# Substitutions in a minibinder against FabZ

The target is FabZ, the 3-hydroxyacyl-[acyl-carrier-protein] dehydratase of bacterial fatty acid synthesis. Its site combines exposed strands with neighbouring helices and loops, offering both hydrophobic surface and backbone hydrogen-bonding groups.

Target sequence: MNLEEIKRILPHRYPMLLIDKVLELDPGNYCKAIKNVTANEQVFQGHFPQMAVMPGVMIVEAMAQVGGIVIHSVTPEGVVKQSLVFFAGIEKSRFRYPVVPGDQVVLTTTAKANRQSLWVLEGKAHVEGKLVAQAEIKLMLQPVFAENSTDV

Starting binder, 93 residues: GKKRRKALREALDEAEKIVDKIEKKGYKDYAKFQREELKKPRNKLDDDDAEIDYDDYLTIMLIYHQAAWIFGSSDLLAALYKIDAKVEFALNQ

Computed backbone of the complex, before any changes:
């Protein structure tokens, strides 16, 4: 699944869309994707001027976007058009090694539970086969046009 | 340290205001969920003996990240990464 196919699933755009390519998708269960980390990314101006390191919050956001692909893969098309997947919570995070420009981050997100609009997923990030980060993430399928939209 | 806790308290106060803006945009279920999620880091910050962990930090920071996306705000992204620099350096040991 290339970037243009990802953009049909995820509403995120530059500079918020972090996922470059999907490698594997098991609908509703599992997604494996990649984020390439490059020297010219805006975040490295401030994080950190002396040494570029990908922020932990950005790594877990990338996990959440991969999780959004898992959720959208089994969400009815009519619901998808009227909903967004929001990053709702994080638990059990661990960051083992820094992620730096030149790294290709392999992100895997596995569904653990879902109840109505709330999904719990296990997120992992690997660089060159090494587990660099992990977290339990909560994603919420949020309606936007039935009850909550005031911008239409 | 106390500088880190002060920075997180200020970030949490601002995150609550951001949640109010998210609610006004129409995302009421999400805003309600986030107010509940913010109680844990709030309680820990109000207890000088409580240890702030990375999950508490990320709970606060994800609101900035979501808001940056929802509102299309590069200023919120810059604010998030500035707070992250102050706090993440101490927590990732």
């Amino acid at each position: 699944m290339n970037l243009e196919e990802i953009k049909r699933i995820l509403p995120h755009r530059y500079p918020m869309l972090l996922i470059d390519k999907v490698l594997e998708l098991d609908p509703g269960n599992y997604c494996k994707a990649i984020k390439n980390v490059t020297a010219n990314e805006q975040v490295f101006q401030g994080h950190f001027p002396q040494m570029a390191v990908m922020p932990g919050v950005m790594i877990v956001e990338a996990m959440a976007q991969v999780g959004g692909i898992v959720i959208h893969s089994v969400t009815p098309e009519g619901v998808v058009k009227q909903s967004l997947v929001f990053f709702a919570g994080i638990e059990k995070s661990r960051f083992r090694y820094p992620v730096v420009p030149g790294d290709q981050v392999v992100l895997t997100t596995t569904a653990k539970a879902n109840r109505q609009s709330l999904w719990v997923l296990e997120g992992k990030a690997h660089v060159e086969g090494k587990l660099v980060a992990q977290a339990e993430i909560k994603l919420m399928l949020q309606p936007v046009f039935a009850e909550n939209s005031t911008d239409v | 340290g106390k500088k880190r806790r002060k920075a997180l308290r200020e970030a949490l106060d601002e995150a609550e205001k951001i949640v109010d803006k998210i609610e006004k945009k129409g995302y009421k279920d999400y805003a309600k969920f986030q107010r509940e999620e913010l109680k844990k880091p709030r309680n820990k910050l109000d207890d000088d003996d409580a240890e702030i962990d990375y999950d508490d930090y990320l709970t606060i920071m994800l609101i900035y990240h979501q808001a940056a996306w929802i509102f299309g705000s590069s200023d919120l992204l810059a604010a998030l990464y500035k707070i992250d620099a102050k706090v993440e350096f101490a927590l990732n040991q």

Every structure and outcome here is computed; none comes from measurement. Each mutant is built on the template, the best design so far. All substitutions are in the binder, and target residues are marked as FabZ's.

## Tyr30Leu, Gln34Ala, Asp84Val

Problem: How does this mutant compare with the template in predicted affinity?

Solution: It falls far short, and no reliable complex emerges. In the template, Tyr30 and Gln34 of helix 2 hydrogen-bond to the backbone of FabZ Phe87 and Ala88, while Asp84 of helix 4 bonds to FabZ His47. None of the replacement side chains can form such bonds, a plausible combined cost.

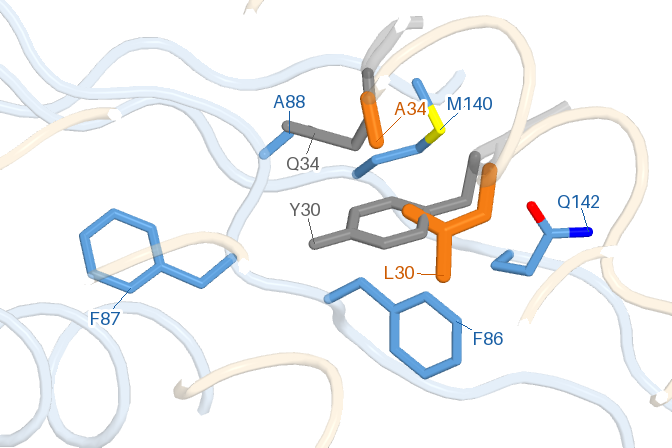
Tyr30Leu and Gln34Ala, overlaid on the template's pose near FabZ Phe87 and Ala88, with old side chains gray, new ones orange and target residues blue. Throughout, dashed lines are the polar contacts of just the one model drawn; the description keeps to bonds found in a majority of the models.

## His65Trp

Problem: Is this mutant predicted to be a stronger binder than the template, or a weaker one?

Solution: A stronger one, and it becomes the template. His65, in helix 3, rests against FabZ Met16 and Glu61. Tryptophan keeps both, reaches FabZ Leu18 and Met58, and hydrogen-bonds to Glu61. Its larger ring probably fills this greasy patch better while offering an NH to the acid.

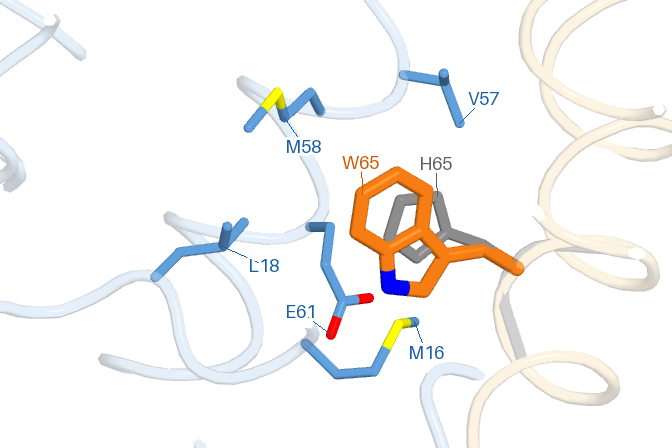
His65Trp among FabZ Met16, Leu18, Met58 and Glu61.

## Phe33Thr, Leu58Ser, Asp84Phe, Ala85Arg

Problem: What is the predicted verdict: tighter, looser or the same binding?

Solution: Much looser, with no trustworthy pose. Phe33 had covered FabZ Ala88, Leu118 and Met140, and Leu58, in helix 3, FabZ Val57, Ile90 and Phe95. Small polar replacements likely suit these hydrophobic surfaces poorly. Phe84 also forfeits the bond to FabZ His47, and Arg85 puts charge where alanine met FabZ Phe48.

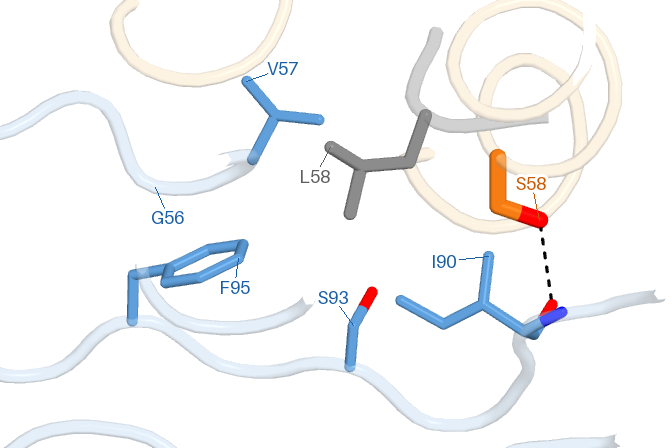
Leu58Ser near FabZ Val57, Ile90 and Phe95.

## Asp29Leu, Glu37Gln, Thr59Leu

Problem: How does the predicted affinity compare with the template's?

Solution: It falls far below. Positions 29 and 37, in helix 2, only graze the target before and after. Leu59 gains contact with FabZ Phe87, but the binder's Tyr30 loses its bond to that residue's backbone. These modest changes do not readily explain so large a drop.

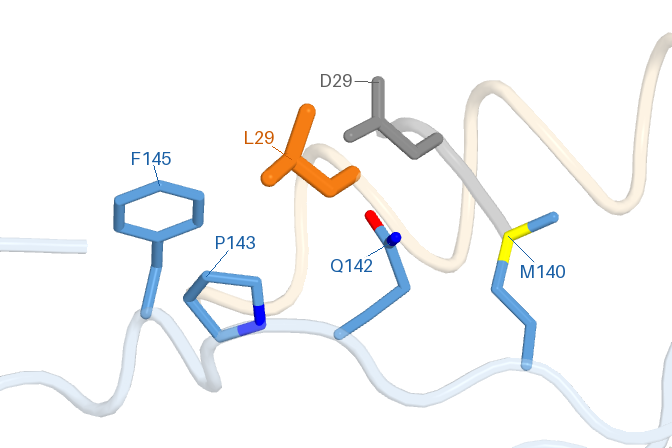
Asp29Leu near FabZ Met140, Gln142 and Pro143.

## Tyr30Leu

Problem: Does this substitution alone give a stronger or weaker predicted binder?

Solution: A weaker one. Leucine still meets FabZ Phe86, but gives up tyrosine's contact with FabZ Ala88 and the hydrogen bonds to FabZ Phe87 and Gln142. The binder's Gln34 loses its bond too. With these neighbours, the shorter side chain seems to hold the strands less well.

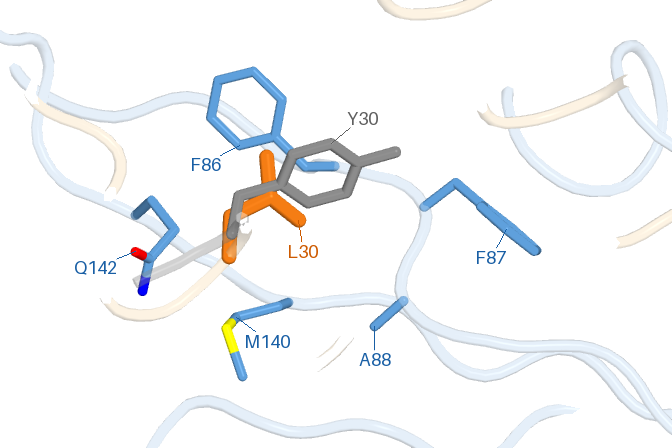
Tyr30Leu beside FabZ Phe86, Phe87 and Ala88.

## Gln34Glu, Leu62Asn, Leu77Met

Problem: Is modelled binding tighter, looser or unchanged?

Solution: Far looser, and the binder's placement is uncertain. Glutamate lacks the amide donor with which Gln34 can bond to FabZ Ala88's backbone. Asn62 puts a polar group where leucine lay against FabZ Phe87 and Ile90. Either could be costly; Leu77Met, beside FabZ Met16, is chemically milder.

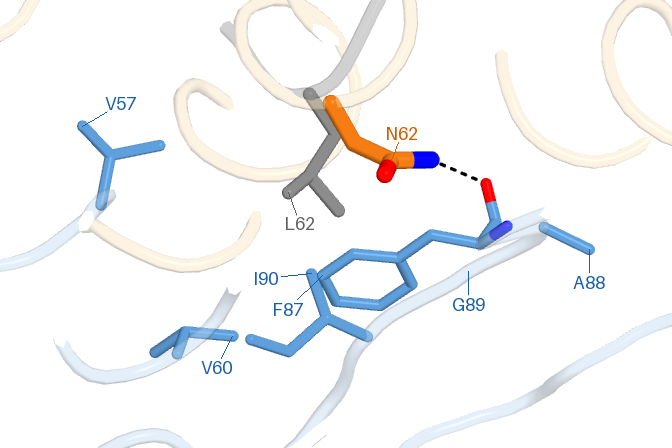
Leu62Asn near FabZ Phe87 and Ile90.

## Tyr30Arg

Problem: Where does this mutant stand against the template in computed affinity?

Solution: Far behind, with no dependable pose. Tyrosine had lain against FabZ Phe86 and Ala88. A flexible, charged side chain probably suits that nonpolar surface badly, whereas leucine at least preserves the complex.

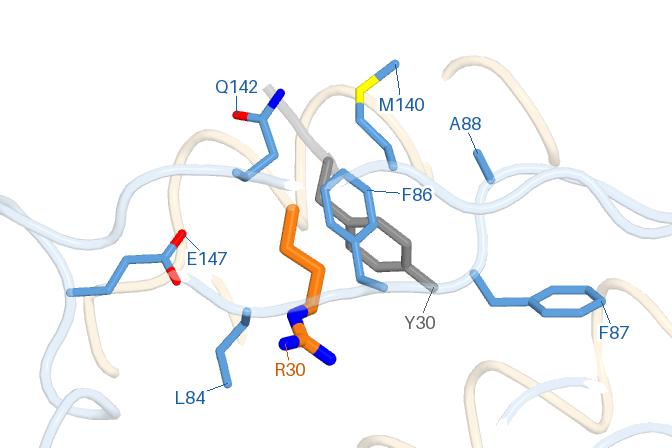
Tyr30Arg near FabZ Phe86, Ala88 and Met140.

## Tyr27Ile, Phe33Val, Leu62Tyr, Tyr81Asn

Problem: Which describes the prediction better, a stronger binder or a weaker one?

Solution: A much weaker one. Tyr62 gains a hydrogen bond to FabZ Glu61 but leaves FabZ Ile90. Loop residue Ile27 retains only FabZ Phe86, Val33 only FabZ Met140, and Asn81 abandons FabZ Val43 and Pro55. The packing lost with the three aromatic rings may outweigh the new bond.

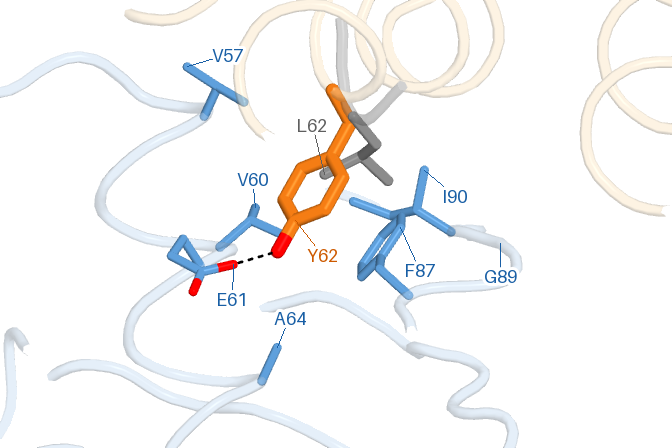
Leu62Tyr among FabZ Val57, Val60, Glu61 and Phe87.

## Tyr30Leu, Phe33Val, Phe89Pro

Problem: Is predicted binding tighter, looser or the same?

Solution: Tighter, and all three substitutions enter the template. Leu30 now meets FabZ Phe86 and Met140 and keeps the backbone bond to FabZ Gln142. Val33 contacts only FabZ Ala88, and loop position 89 has no lasting contact either way. The binder's Tyr57 gains a bond to FabZ Val57's backbone. Since Tyr30Leu alone is unfavourable, context matters: perhaps the smaller pair lets the helices settle differently, though proline may contribute.

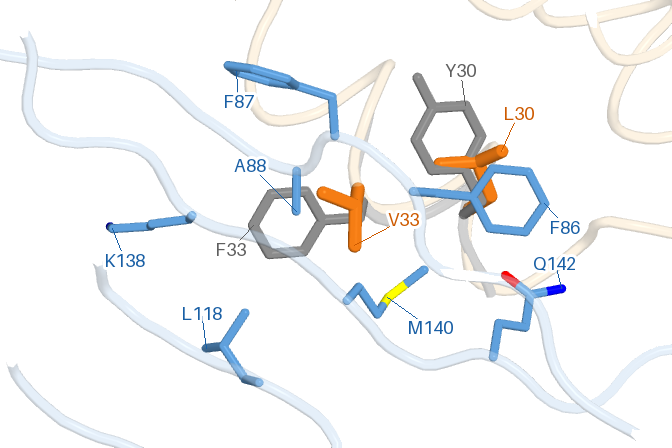
Tyr30Leu and Phe33Val beside FabZ Phe86, Ala88 and Met140.

## Asp29Leu, Leu58Ile, Trp69Met, Ala79Leu

Problem: How does this mutant's modelled affinity compare with the template's?

Solution: It outperforms the template and replaces it. Leu29 now lies against FabZ Met140 and Gln142, which aspartate only grazed. Ile58 keeps FabZ Val57, Val60 and Ile90 but loses Phe95. Met69 keeps FabZ Pro11 and His12 while shedding tryptophan's other contacts, and Leu79 makes no lasting contact. The packing at 29 may help, but no substitution is isolated, and Asp29Leu makes no such contact in its earlier combination.

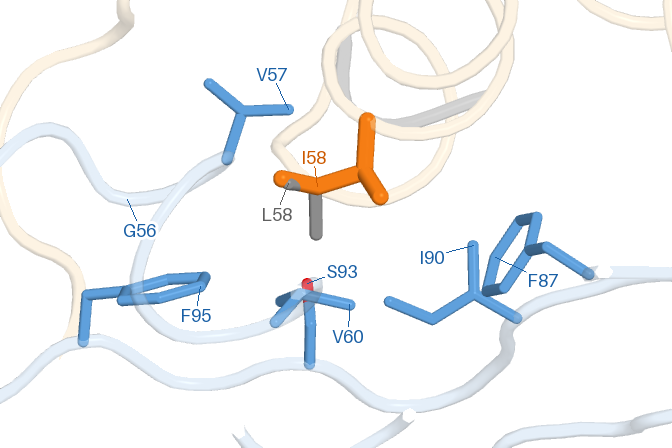
Leu58Ile beside FabZ Val57, Val60 and Ile90.

## Ala68Phe

Problem: Is a stronger or a weaker binder expected?

Solution: A much weaker one. Both side chains touch FabZ Met16 from helix 3, but with phenylalanine the binder shifts and its Tyr57 loses hold of FabZ Val57. There is probably too little room for a ring.

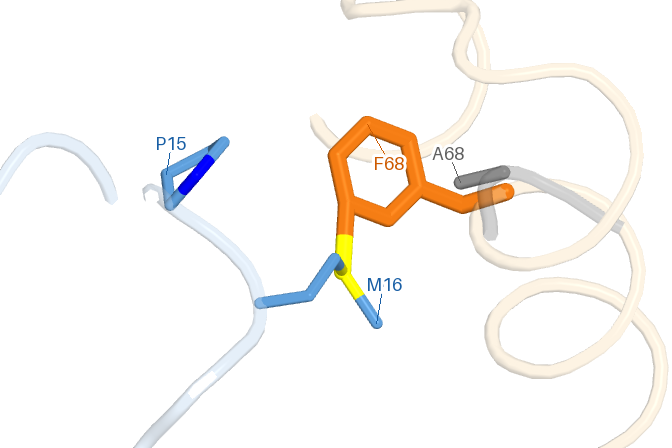
Ala68Phe beside FabZ Pro15 and Met16.

## Val33Ile, Trp65Phe, Ala85Ser, Leu91Phe

Problem: What is the computed verdict: tighter, looser or the same?

Solution: Much looser. Phe65 loses FabZ Met58 and, lacking a ring NH, the bond to FabZ Glu61. In the terminal loop, Phe91 gives up leucine's packing against FabZ Phe95 and Tyr97. Contacts at 33 and 85 hardly change, so 65 and 91 are the likelier causes.

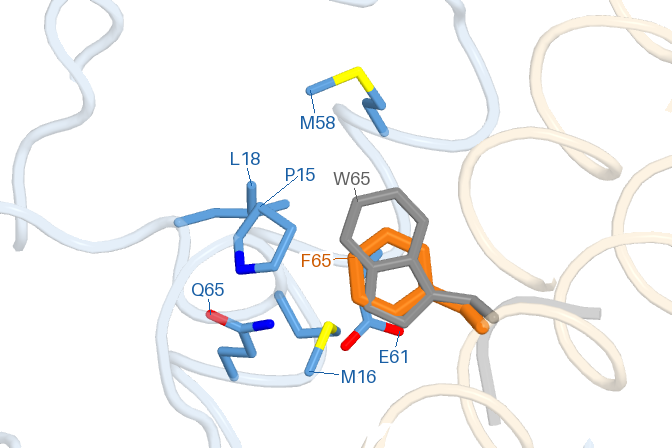
Trp65Phe among FabZ Met16, Leu18, Met58 and Glu61.

## Lys6Arg, Pro41Ile, Asp75Glu

Problem: How does predicted affinity compare with that of the template?

Solution: It matches closely, and the template stays. These positions, in helices 1, 2 and 4, make no lasting target contact before or after, which probably explains the indifference.

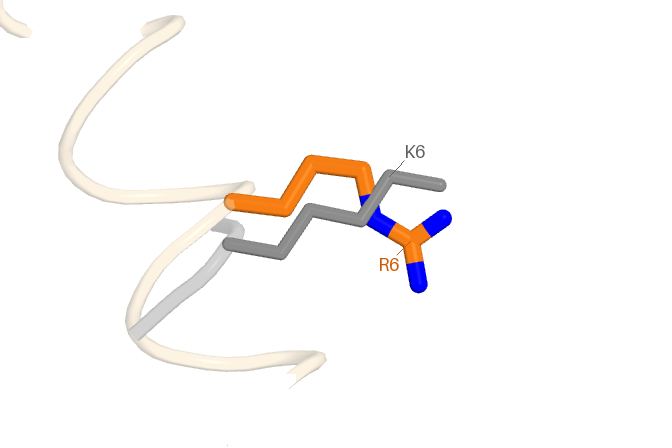
Lys6Arg, with no target residue near enough to draw.

## Leu80Phe

Problem: Is this a stronger or weaker binder in the model?

Solution: Neither; it is about equivalent and is not kept. Leucine in helix 4 only brushes FabZ Val57, whereas phenylalanine packs against it and FabZ Met58. However, the binder's Asp84 loses its bond to FabZ His47, possibly cancelling the gain.

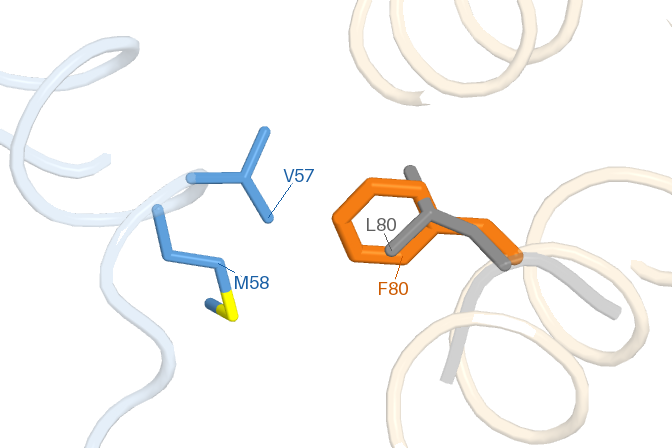
Leu80Phe beside FabZ Val57 and Met58.

## Trp65Gln, Leu77Asp, Ala85Phe

Problem: Should binding be tighter, looser or the same, according to prediction?

Solution: Far looser, and the binder shifts. Gln65 still bonds to FabZ Glu61 but loses FabZ Leu18 and Met58, suggesting that the bond alone is insufficient. Charged Asp77 leaves leucine's place against FabZ Pro15 and Met16, and Phe85 finds no lasting partner.

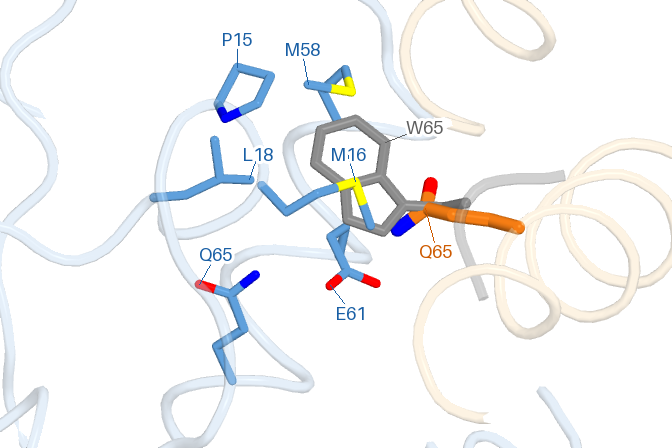
Trp65Gln near FabZ Met16, Leu18, Met58 and Glu61.

## Leu29Ile, Gln66Asn, Ala85Leu

Problem: How does this mutant fare against the template in expected affinity?

Solution: It falls far short. Ile29 keeps FabZ Met140 but loses Gln142. Asn66 retains the bond to FabZ Phe87's backbone while its packing moves to Phe86, and Leu85 gains FabZ Gly46 and Phe48. The binder's Tyr57 again lets go of FabZ Val57, hinting that helix 3 sits less well, though the cause is unresolved.

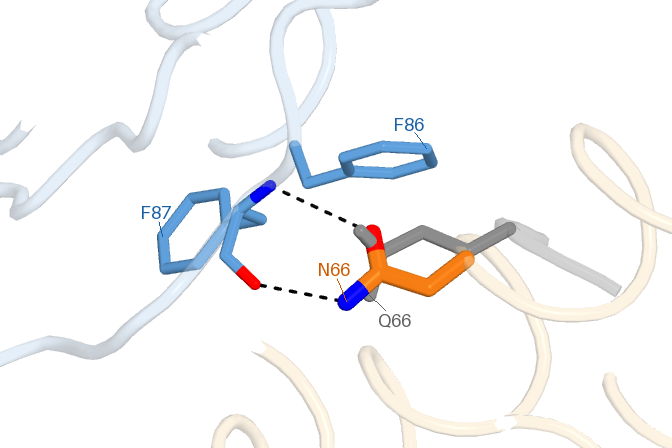
Gln66Asn beside FabZ Phe86 and Phe87.

## The resulting design

The best design carries Asp29Leu, Tyr30Leu, Phe33Val, Leu58Ile, His65Trp, Trp69Met, Ala79Leu and Phe89Pro. It is predicted to bind far better than the start, through a confidently modelled interface.

Final sequence: GKKRRKALREALDEAEKIVDKIEKKGYKLLAKVQREELKKPRNKLDDDDAEIDYDDYITIMLIYWQAAMIFGSSDLLALLYKIDAKVEPALNQ

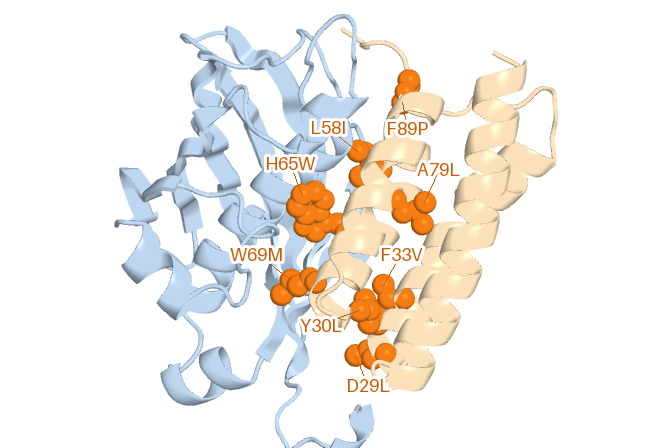
The final complex, with FabZ pale blue, the binder pale orange and substituted side chains as orange spheres.

## What FabZ wants from a binder

The predictions favour a hydrophobic helix 3 with well-placed hydrogen bonds. The clearest preference is tryptophan at 65, covering FabZ Met16, Leu18 and Met58 while bonding to Glu61. Aliphatic residues at 58 and 62 meet the surface around FabZ Val57, and position 68 should stay small.

Along the strands, the favoured design combines Tyr27, Leu29, Leu30 and Val33, with leucine at 30 paying off only in combination. It also keeps Leu77, Tyr81 and Leu91 on hydrophobic patches, bonds from Asp55, Tyr57, Gln66 and Asn92 to the target's backbone, and bonds from Asp84 and Glu88 to FabZ His47.

The predictions argue against arginine at 30 and a ring at 68. Less certainly, since these come only in combinations, they discourage polar residues at 58, 62 and 77 and giving up tryptophan at 65.